# Minibinder mutations against a Methylobacterium DUF6883 domain-containing protein

Target, the DUF6883 domain-containing protein: MTDGFVAVTWVVEHAKITRYLLDLSHKEGGSKAKYLLALGFTPDDPETLASALVRHALAHMPGRHVDPPIGLRRVIFEGETETPDGRSLSICAVWELTTLTEIRLITVVPLTK

Starting binder: QRWRELLAALERFFRRFRRARGRKEYELEVTVTLRGGRTRTIRFRVSERRARAILRFLRRLYQ

Co-folded model of the target and the binder:
């Protein structure tokens, strides 16, 4: 950590990747898994998807900021980014500001037809 | 004025600042935590336009 300065920490839960986003058998996440696995993401390397989601957010800043009447502030990033292998990750990603310095991934929705 | 504010904000939040080959580019250091796994620090090179968009995100986040 550099001289005590901490920017926003982007948090992705390991289980959200392995047991939801990349899990074909998940009740609500199976279609998301089909899309993301087809792009080459694997549950054996969850860090690659986590990094791609943060790169996607950075490419689509400032995002759409939502202050719900109950719950925490959310930021929504919608659009596409190129993966390192030239494919297109086209998603709507929803993040939640859990502390002053921490933003946590809630979900990913593919923008496929 | 806004340019100096942008540079100060980038330095406060991102710490790493580089220019390359006569164009204004920034190298940003972002902490990504895979909770239940490992924490990674990742680095991005971004244009000035994208850096300004990131600053707008940060300013709105902390309003």
């Amino acid at each position: 950590m550099t001289d005590g300065f901490v920017a926003v920490t982007w948090v992705v839960e390991h289980a959200k990747i392995t047991r939801y986003l990349l899990d074909l058998s998940h009740k609500e996440g199976g279609s998301k898994a089909k899309y993301l696995l087809a792009l080459g993401f694997t549950p054996d390397d969850p860090e690659t998807l986590a990094s791609a989601l943060v790169r996607h957010a950075l490419a689509h800043m400032p995002g759409r900021h939502v202050d719900p009447p109950i719950g925490l502030r959310r930021v929504i990033f919608e659009g596409e980014t190129e993966t390192p292998d030239g494919r297109s990750l086209s998603i709507c990603a929803v993040w939640e500001l859990t502390t002053l310095t921490e933003i946590r991934l809630i979900t990913v929705v593919p923008l496929t037809k | 004025q806004r340019w100096r504010e942008l540079l100060a904000a980038l330095e406060r939040f991102f710490r790493r600042f580089r220019r390359a080959r006569g164009r204004k580019e920034y190298e940003l250091e972002v902490t990504v935590t895979l909770r239940g796994g490992r924490t990674r620090t990742i680095r991005f090179r971004v244009s000035e336009r994208r850096a300004r968009a990131i600053l707008r995100f940060l300013r709105r986040l902390y309003q």

All structures and outcomes here were predicted computationally, and none was tested by experiment.

## Binder strand 2 and helix 2

L34→I + I54→V + F57→L was predicted to bind far worse than the starting binder, and its placement became uncertain. In strand 2, L34 had rested against target V12, H14, P46 and E47. In helix 2, I54 had touched target M61, and F57 a broad patch including target W10 and F77. Smaller or differently branched side chains may have fitted these surfaces poorly.

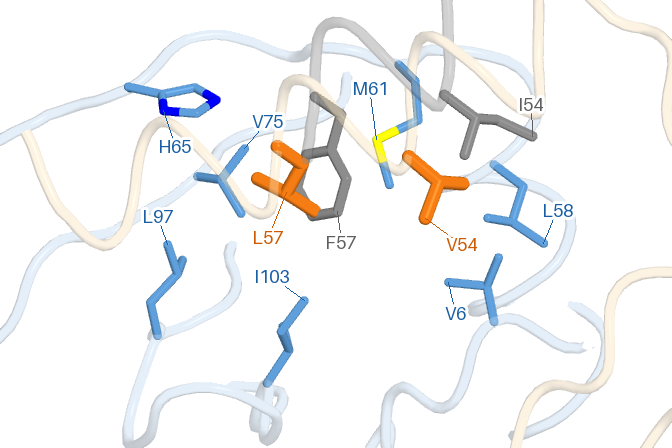
Binder F57→L and I54→V near target M61, H65 and V75, with old side chains gray, new ones orange and target residues blue. These views use one predicted model apiece and draw its polar contacts as dashes; only those that persist from model to model count as bonds in the text.

R15→N + R35→N + R56→S was a predicted loss, also without a reliable binding mode. Binder R15 and R56 had contributed little contact, but R35 had formed a salt bridge with target E102. Neutral asparagine could not replace that, making position 35 the likeliest cause.

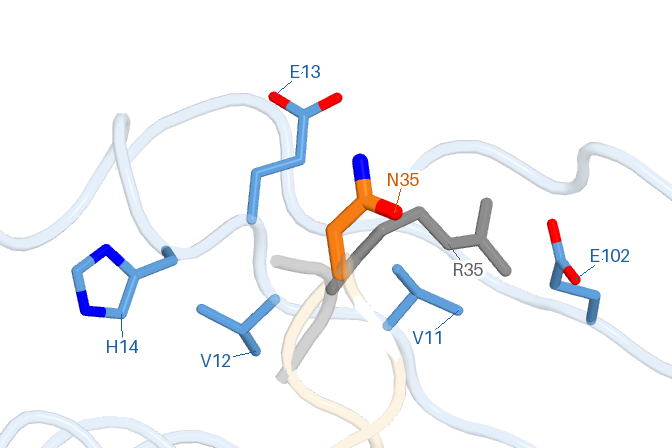
Binder R35→N near target V11, E13 and E102.

T31→P was predicted to bind better and became the running best. In strand 2, T31 had made a backbone hydrogen bond with target W10, whereas proline only grazed target F5 and W10. The contacts did not explain the gain, though proline may have stiffened the strand in a useful shape.

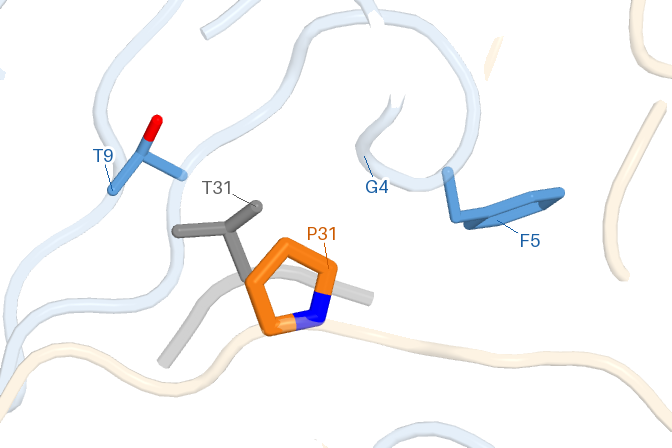
Binder T31→P near target G4, F5 and T9.

F13→M + T33→F + R35→Y + F57→M was computed to be highly unfavorable, leaving no dependable model of the complex. Binder F13 had lacked lasting contact, but T33 and R35 had paired with the target strand running from W10 to E13. Added bulk there, the lost charge and removal of the F57 ring could each have mattered.

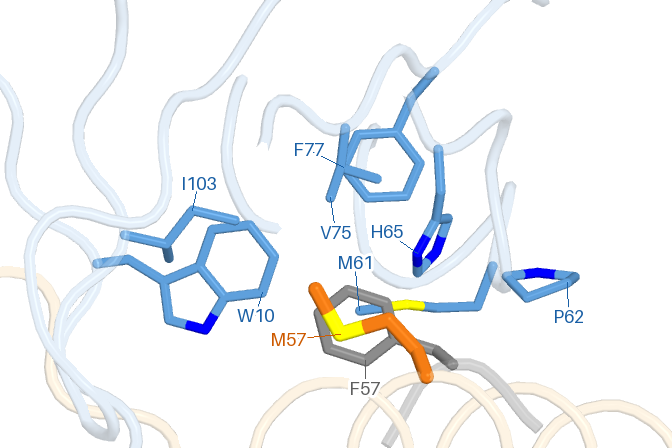
Binder F57→M near target W10, H65 and F77.

F57→N alone was expected to reduce affinity sharply, and the binder could not be placed with confidence. Its phenyl ring had lain against target W10, M61, P62, H65, V75 and F77. This largely nonpolar patch probably needed more hydrophobic surface than a small amide offered.

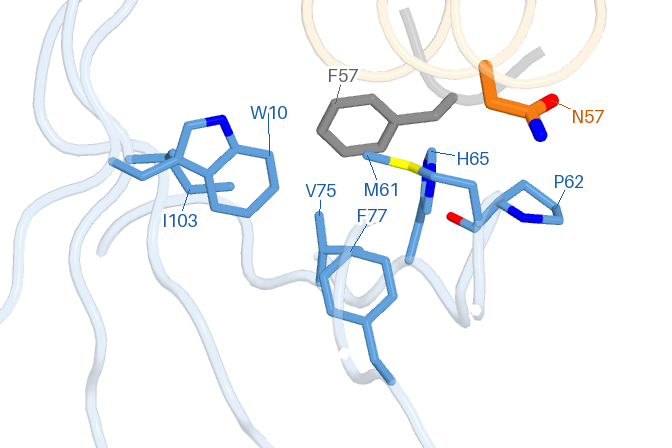
Binder F57→N near target W10, M61, V75 and F77.

I54→M left predicted binding about the same and was not kept. Isoleucine had touched target F5 and M61, and methionine retained M61. This helix position apparently tolerated another nonpolar side chain of similar size.

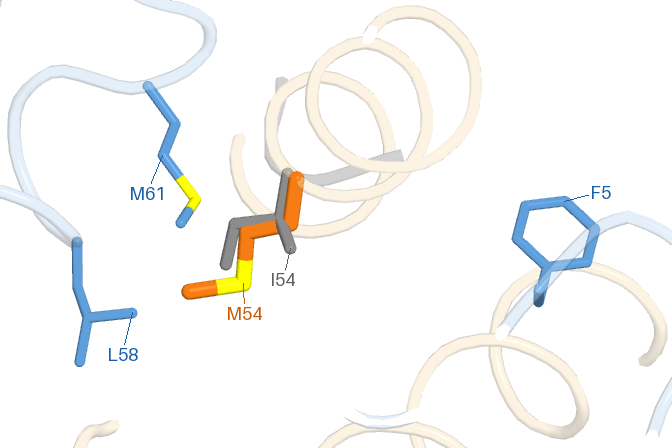
Binder I54→M near target F5, L58 and M61.

R35→Y alone gave a large predicted loss and an unresolved binding mode. Arginine had lain along target V11 and E13, bonded through its backbone to target V12 and H14, and reached target E102. Tyrosine could in principle keep the backbone bonds, so the missing charge or rigid ring was more likely responsible.

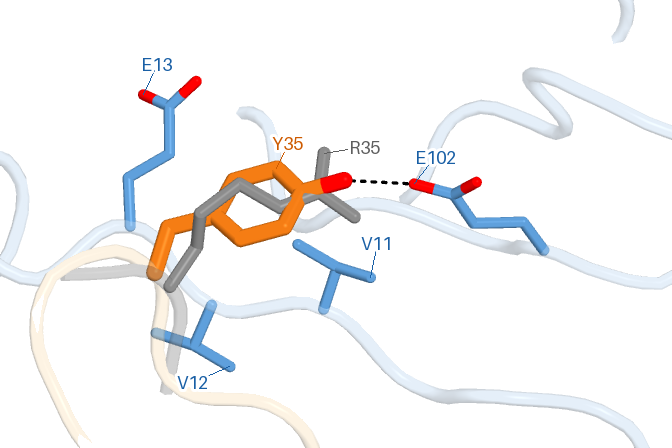
Binder R35→Y near target V11, E13 and E102.

## The binder sheet against the target helix

L34→Q + I42→Y + F44→V was predicted to bind much worse, with no trustworthy placement. Binder L34 had sat between the target's strand and helix, while I42 and F44 in strand 3 had covered that helix from target S51 to A59. The mutations changed polarity and size together, so their effects could not be separated.

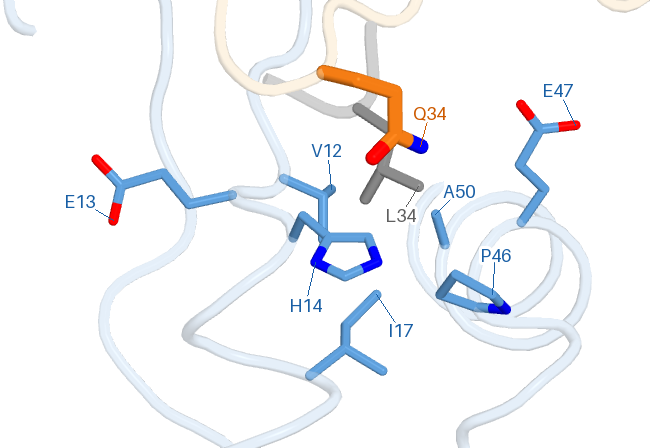
Binder L34→Q near target V12, H14, P46 and E47.

V30→N was computed to be strongly unfavorable, and the modelled complex became unreliable. This strand 2 valine had touched target L58. Asparagine probably put a polar group against a greasy surface, and it also favors strands less than valine does.

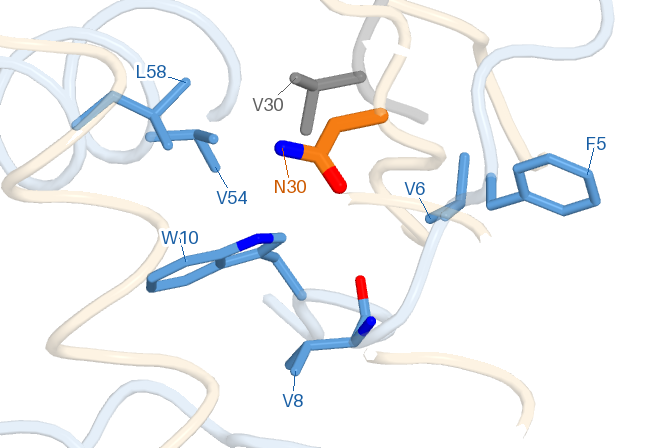
Binder V30→N near target W10, V54 and L58.

P31→T + I42→V + F44→I + R56→M was expected to reduce affinity greatly. Binder T31 regained its backbone bond to target W10, and M56 settled against target P62. However, V42 lost target V54, and I44 kept target L58 but lost R55 and A59. Thinner coverage of the helix and removal of the proline may both have hurt.

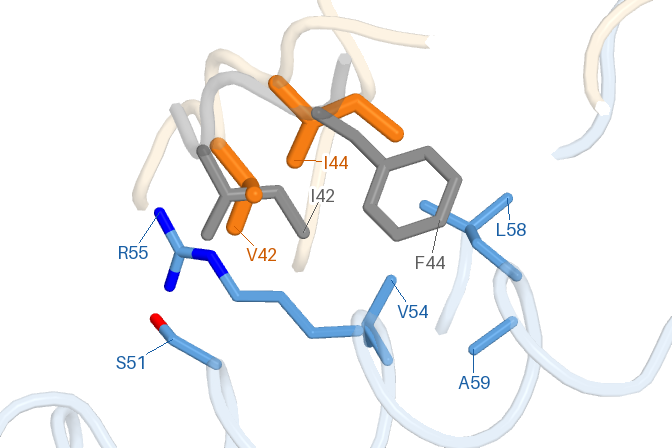
Binder I42→V and F44→I near target V54, R55 and L58.

L34→K + R35→K + F44→L + R56→E was predicted to bind worse. Binder K34 merely brushed target V12, and K35 touched target E13 without arginine's salt bridge or backbone bonds. Binder L44 retained only target L58, while E56 met target P62. Although binder R40 gained a salt bridge with target E47, keeping a positive charge at 35 did not preserve the strand pairing in this combination.

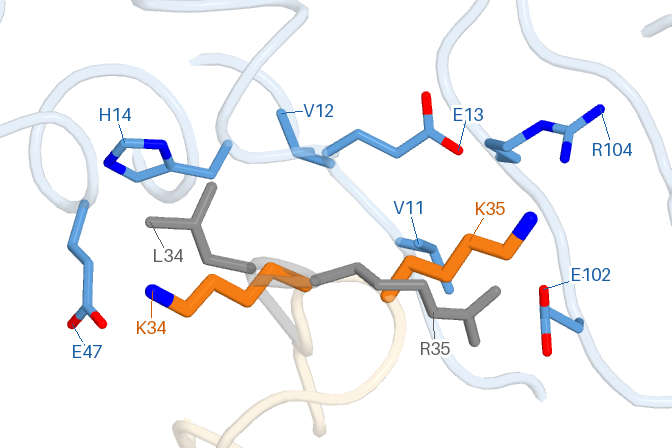
Binder L34→K and R35→K near target V12, E13, H14 and E102.

I42→V alone was a predicted loss. Valine touched the same target residues as isoleucine, S51, V54 and R55, so the contacts gave no clear explanation. With one carbon fewer, it may have filled the space less snugly.

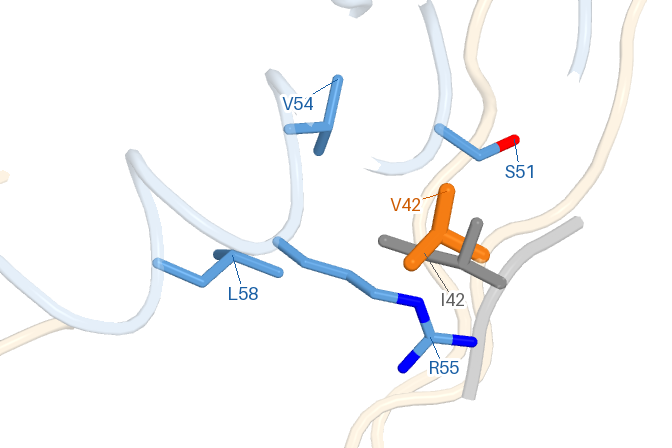
Binder I42→V near target S51, V54 and R55.

## Binder helix 1 and the sheet's flanks

R12→Y + R40→N + R56→N made no appreciable difference to predicted binding and was not carried forward. Binder position 12 stayed clear of the target, N40 exchanged contact with target E47 for a hydrogen bond to target S51, and N56 leaned on target P62. None of these arginines appeared essential at this stage.

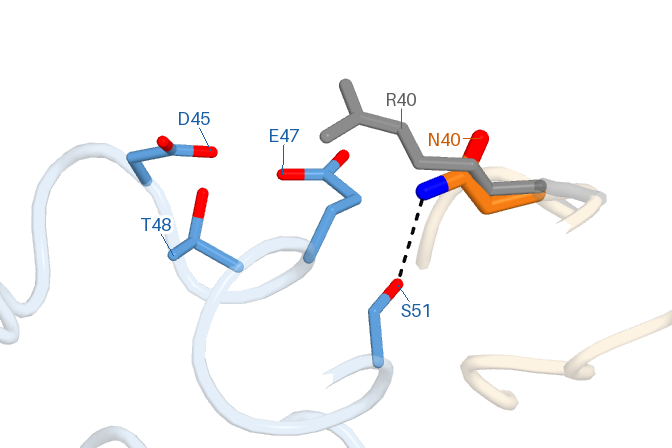
Binder R40→N near target E47 and S51.

L6→A + P31→T + R40→V was computed to be very unfavorable. Binder position 6 had no stable target contact either way, V40 still touched target E47, and T31 again bonded to target W10. Elsewhere, binder V30, V32 and T33 lost target L58, A50 and V11, respectively. Both reversions to threonine thus accompanied large predicted losses, consistent with proline's benefit, although alanine might also have loosened the binder's fold.

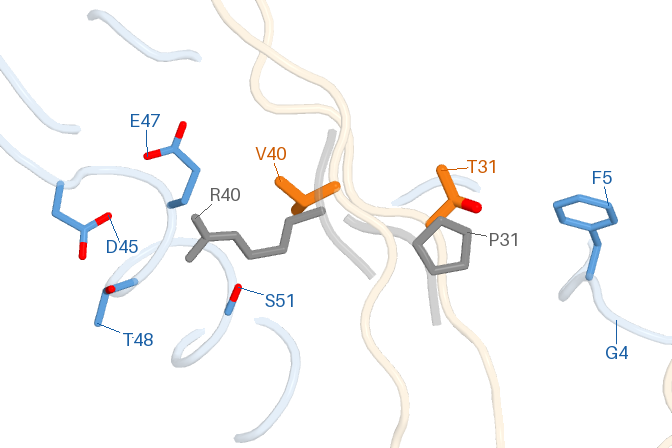
Binder P31→T and R40→V near target G4, F5 and E47.

R16→F + T33→S + G37→R + F44→V was expected to enhance affinity, and all its mutations entered the running best. Binder R37 reached target H14 and hydrogen-bonded to it, which glycine had not done. Binder S33 preserved the strand pairing, V44 kept only target L58, and F16 made no lasting contact. Binder R12 also gained a backbone bond to target V6. No mutation could be credited alone, but a large ring at 44 was evidently dispensable here.

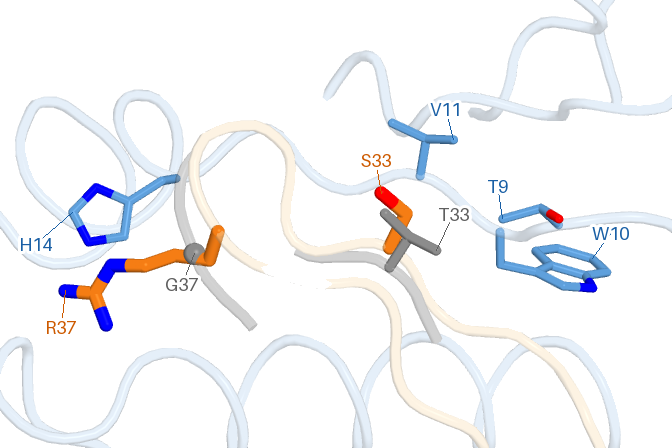
Binder T33→S and G37→R near target W10, V11 and H14.

## The end of helix 2 and the start of strand 2

F13→Q + R56→A + L61→E produced a large predicted loss. Binder F13 had touched target V6, R56 had skimmed target P62, and L61 had met target L97 while bonding through its backbone to target R73. None of the replacements held a contact. Trading hydrophobic side chains for polar ones at 13 and 61 was a plausible cause.

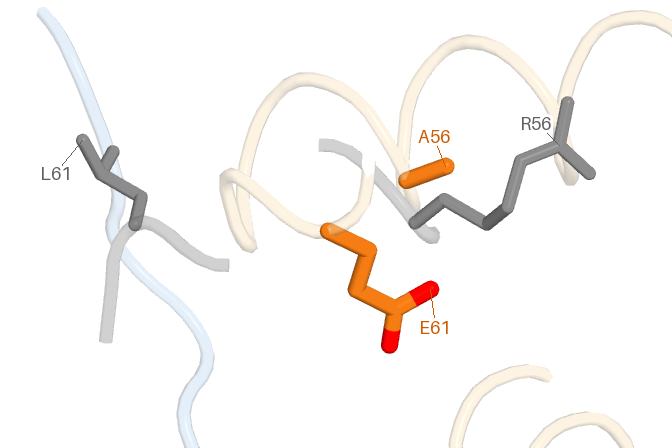
Binder L61→E and R56→A, with the old binder overlaid on the new pose and no target residues drawn.

Q1→F + Y26→V + L61→I was a predicted gain and became the running best. Binder positions 1 and 26 stayed off the target, while I61 kept target L97 but lost the bond to target R73. Binder F57 gained target I103, A53 met target M61, and V30 recovered target L58. The hydrophobic face may have seated better, though no single mutation was isolated.

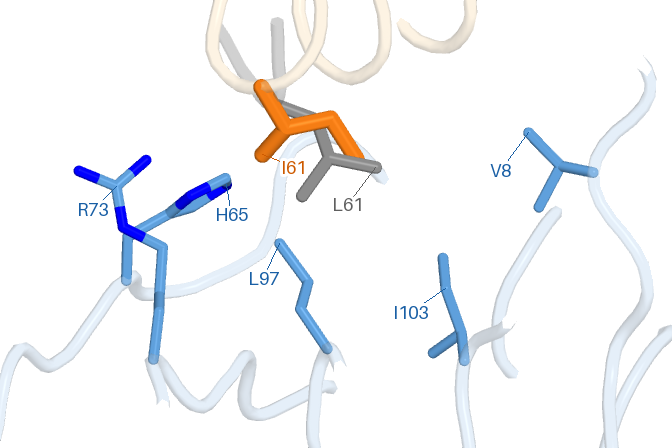
Binder L61→I near target R73, L97 and I103.

L28→I was predicted to bind far worse. Leucine had made no persistent target contact, whereas isoleucine touched target G4 and its binder neighbor E29 bonded to the same residue. Meanwhile, binder R12 lost its backbone bond to target V6, and Y62 lost target V6 and V8. The branched side chain seemed to shift the target's N-terminal segment away from more useful partners.

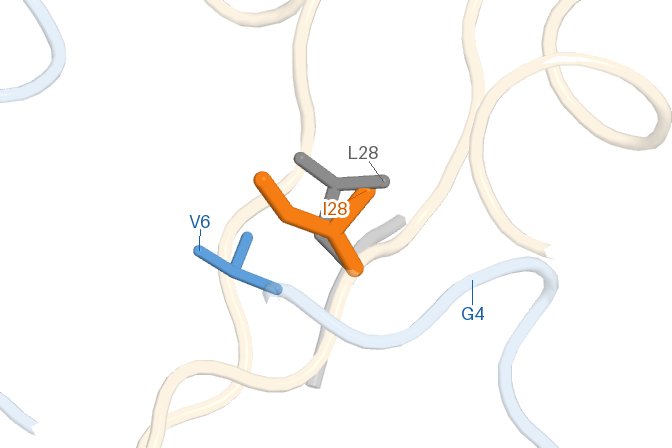
Binder L28→I near target G4 and V6.

E27→N + L58→V + Y62→L was expected to reduce affinity severely. Binder N27 formed backbone bonds with target D3 and G4, but V58 lost a faint contact with target V8. Binder Y62 had touched target V6, V8 and L100 and hydrogen-bonded to the L100 backbone, and leucine kept none of this. Losing the ring and hydroxyl probably outweighed the new bonds.

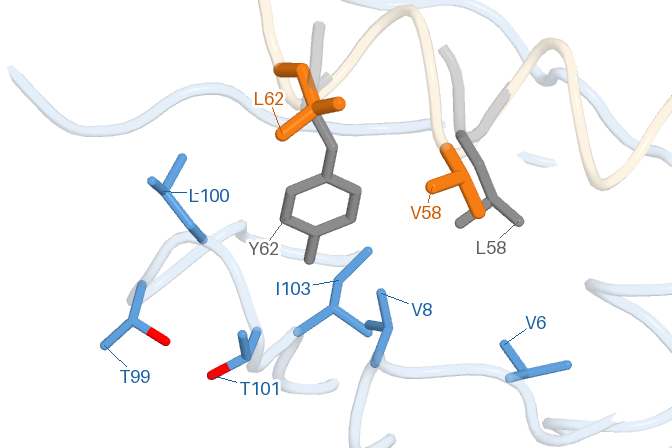
Binder Y62→L and L58→V near target V6, V8 and L100.

## The assembled interface

The best design combined Q1→F + R16→F + Y26→V + T31→P + T33→S + G37→R + F44→V + L61→I. It was predicted to bind far better than the start, with a confidently modelled interface. In it, binder P31 touched target T9 and made a backbone bond with target W10.

Final binder: FRWRELLAALERFFRFFRRARGRKEVELEVPVSLRGRRTRTIRVRVSERRARAILRFLRRIYQ

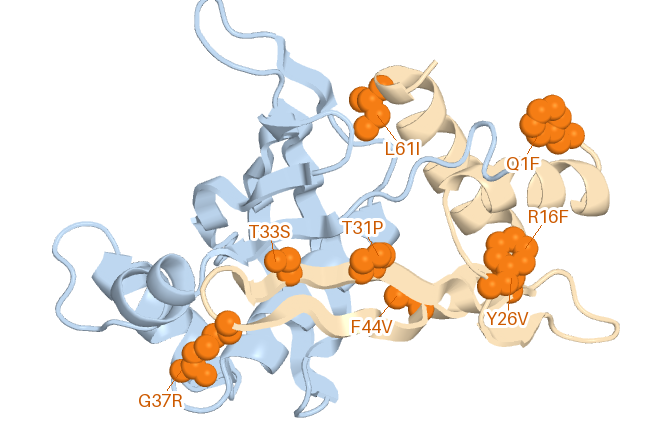
The final complex, with the target pale blue, the binder pale orange and side chains that differ from the start as orange spheres.

## What this target wants

The predictions favored a binder strand paired with target W10 through H14, carrying proline at 31, a small hydroxyl side chain at 33 and arginine at 35 to reach target E102. They favored hydrophobic cover for the target helix from binder V30 and I42, with isoleucine preferred to valine at 42. In helix 2, they favored aromatic F57 on the patch around target W10 and F77. Single mutations supported the choices at 30, 31, 35, 42 and 57.

Combined mutants gave weaker support for binder L34, R37 beside target H14, an aliphatic residue at 61 against target L97, and Y62 against target L100. Binder positions 40, 44, 54 and 56 tolerated some change.

The predictions disfavored polar side chains at the binder's hydrophobic contacts, replacing R35, and isoleucine at 28. New contacts near target D3 and G4 were a poor predicted trade when contacts with target V6 and V8 were lost.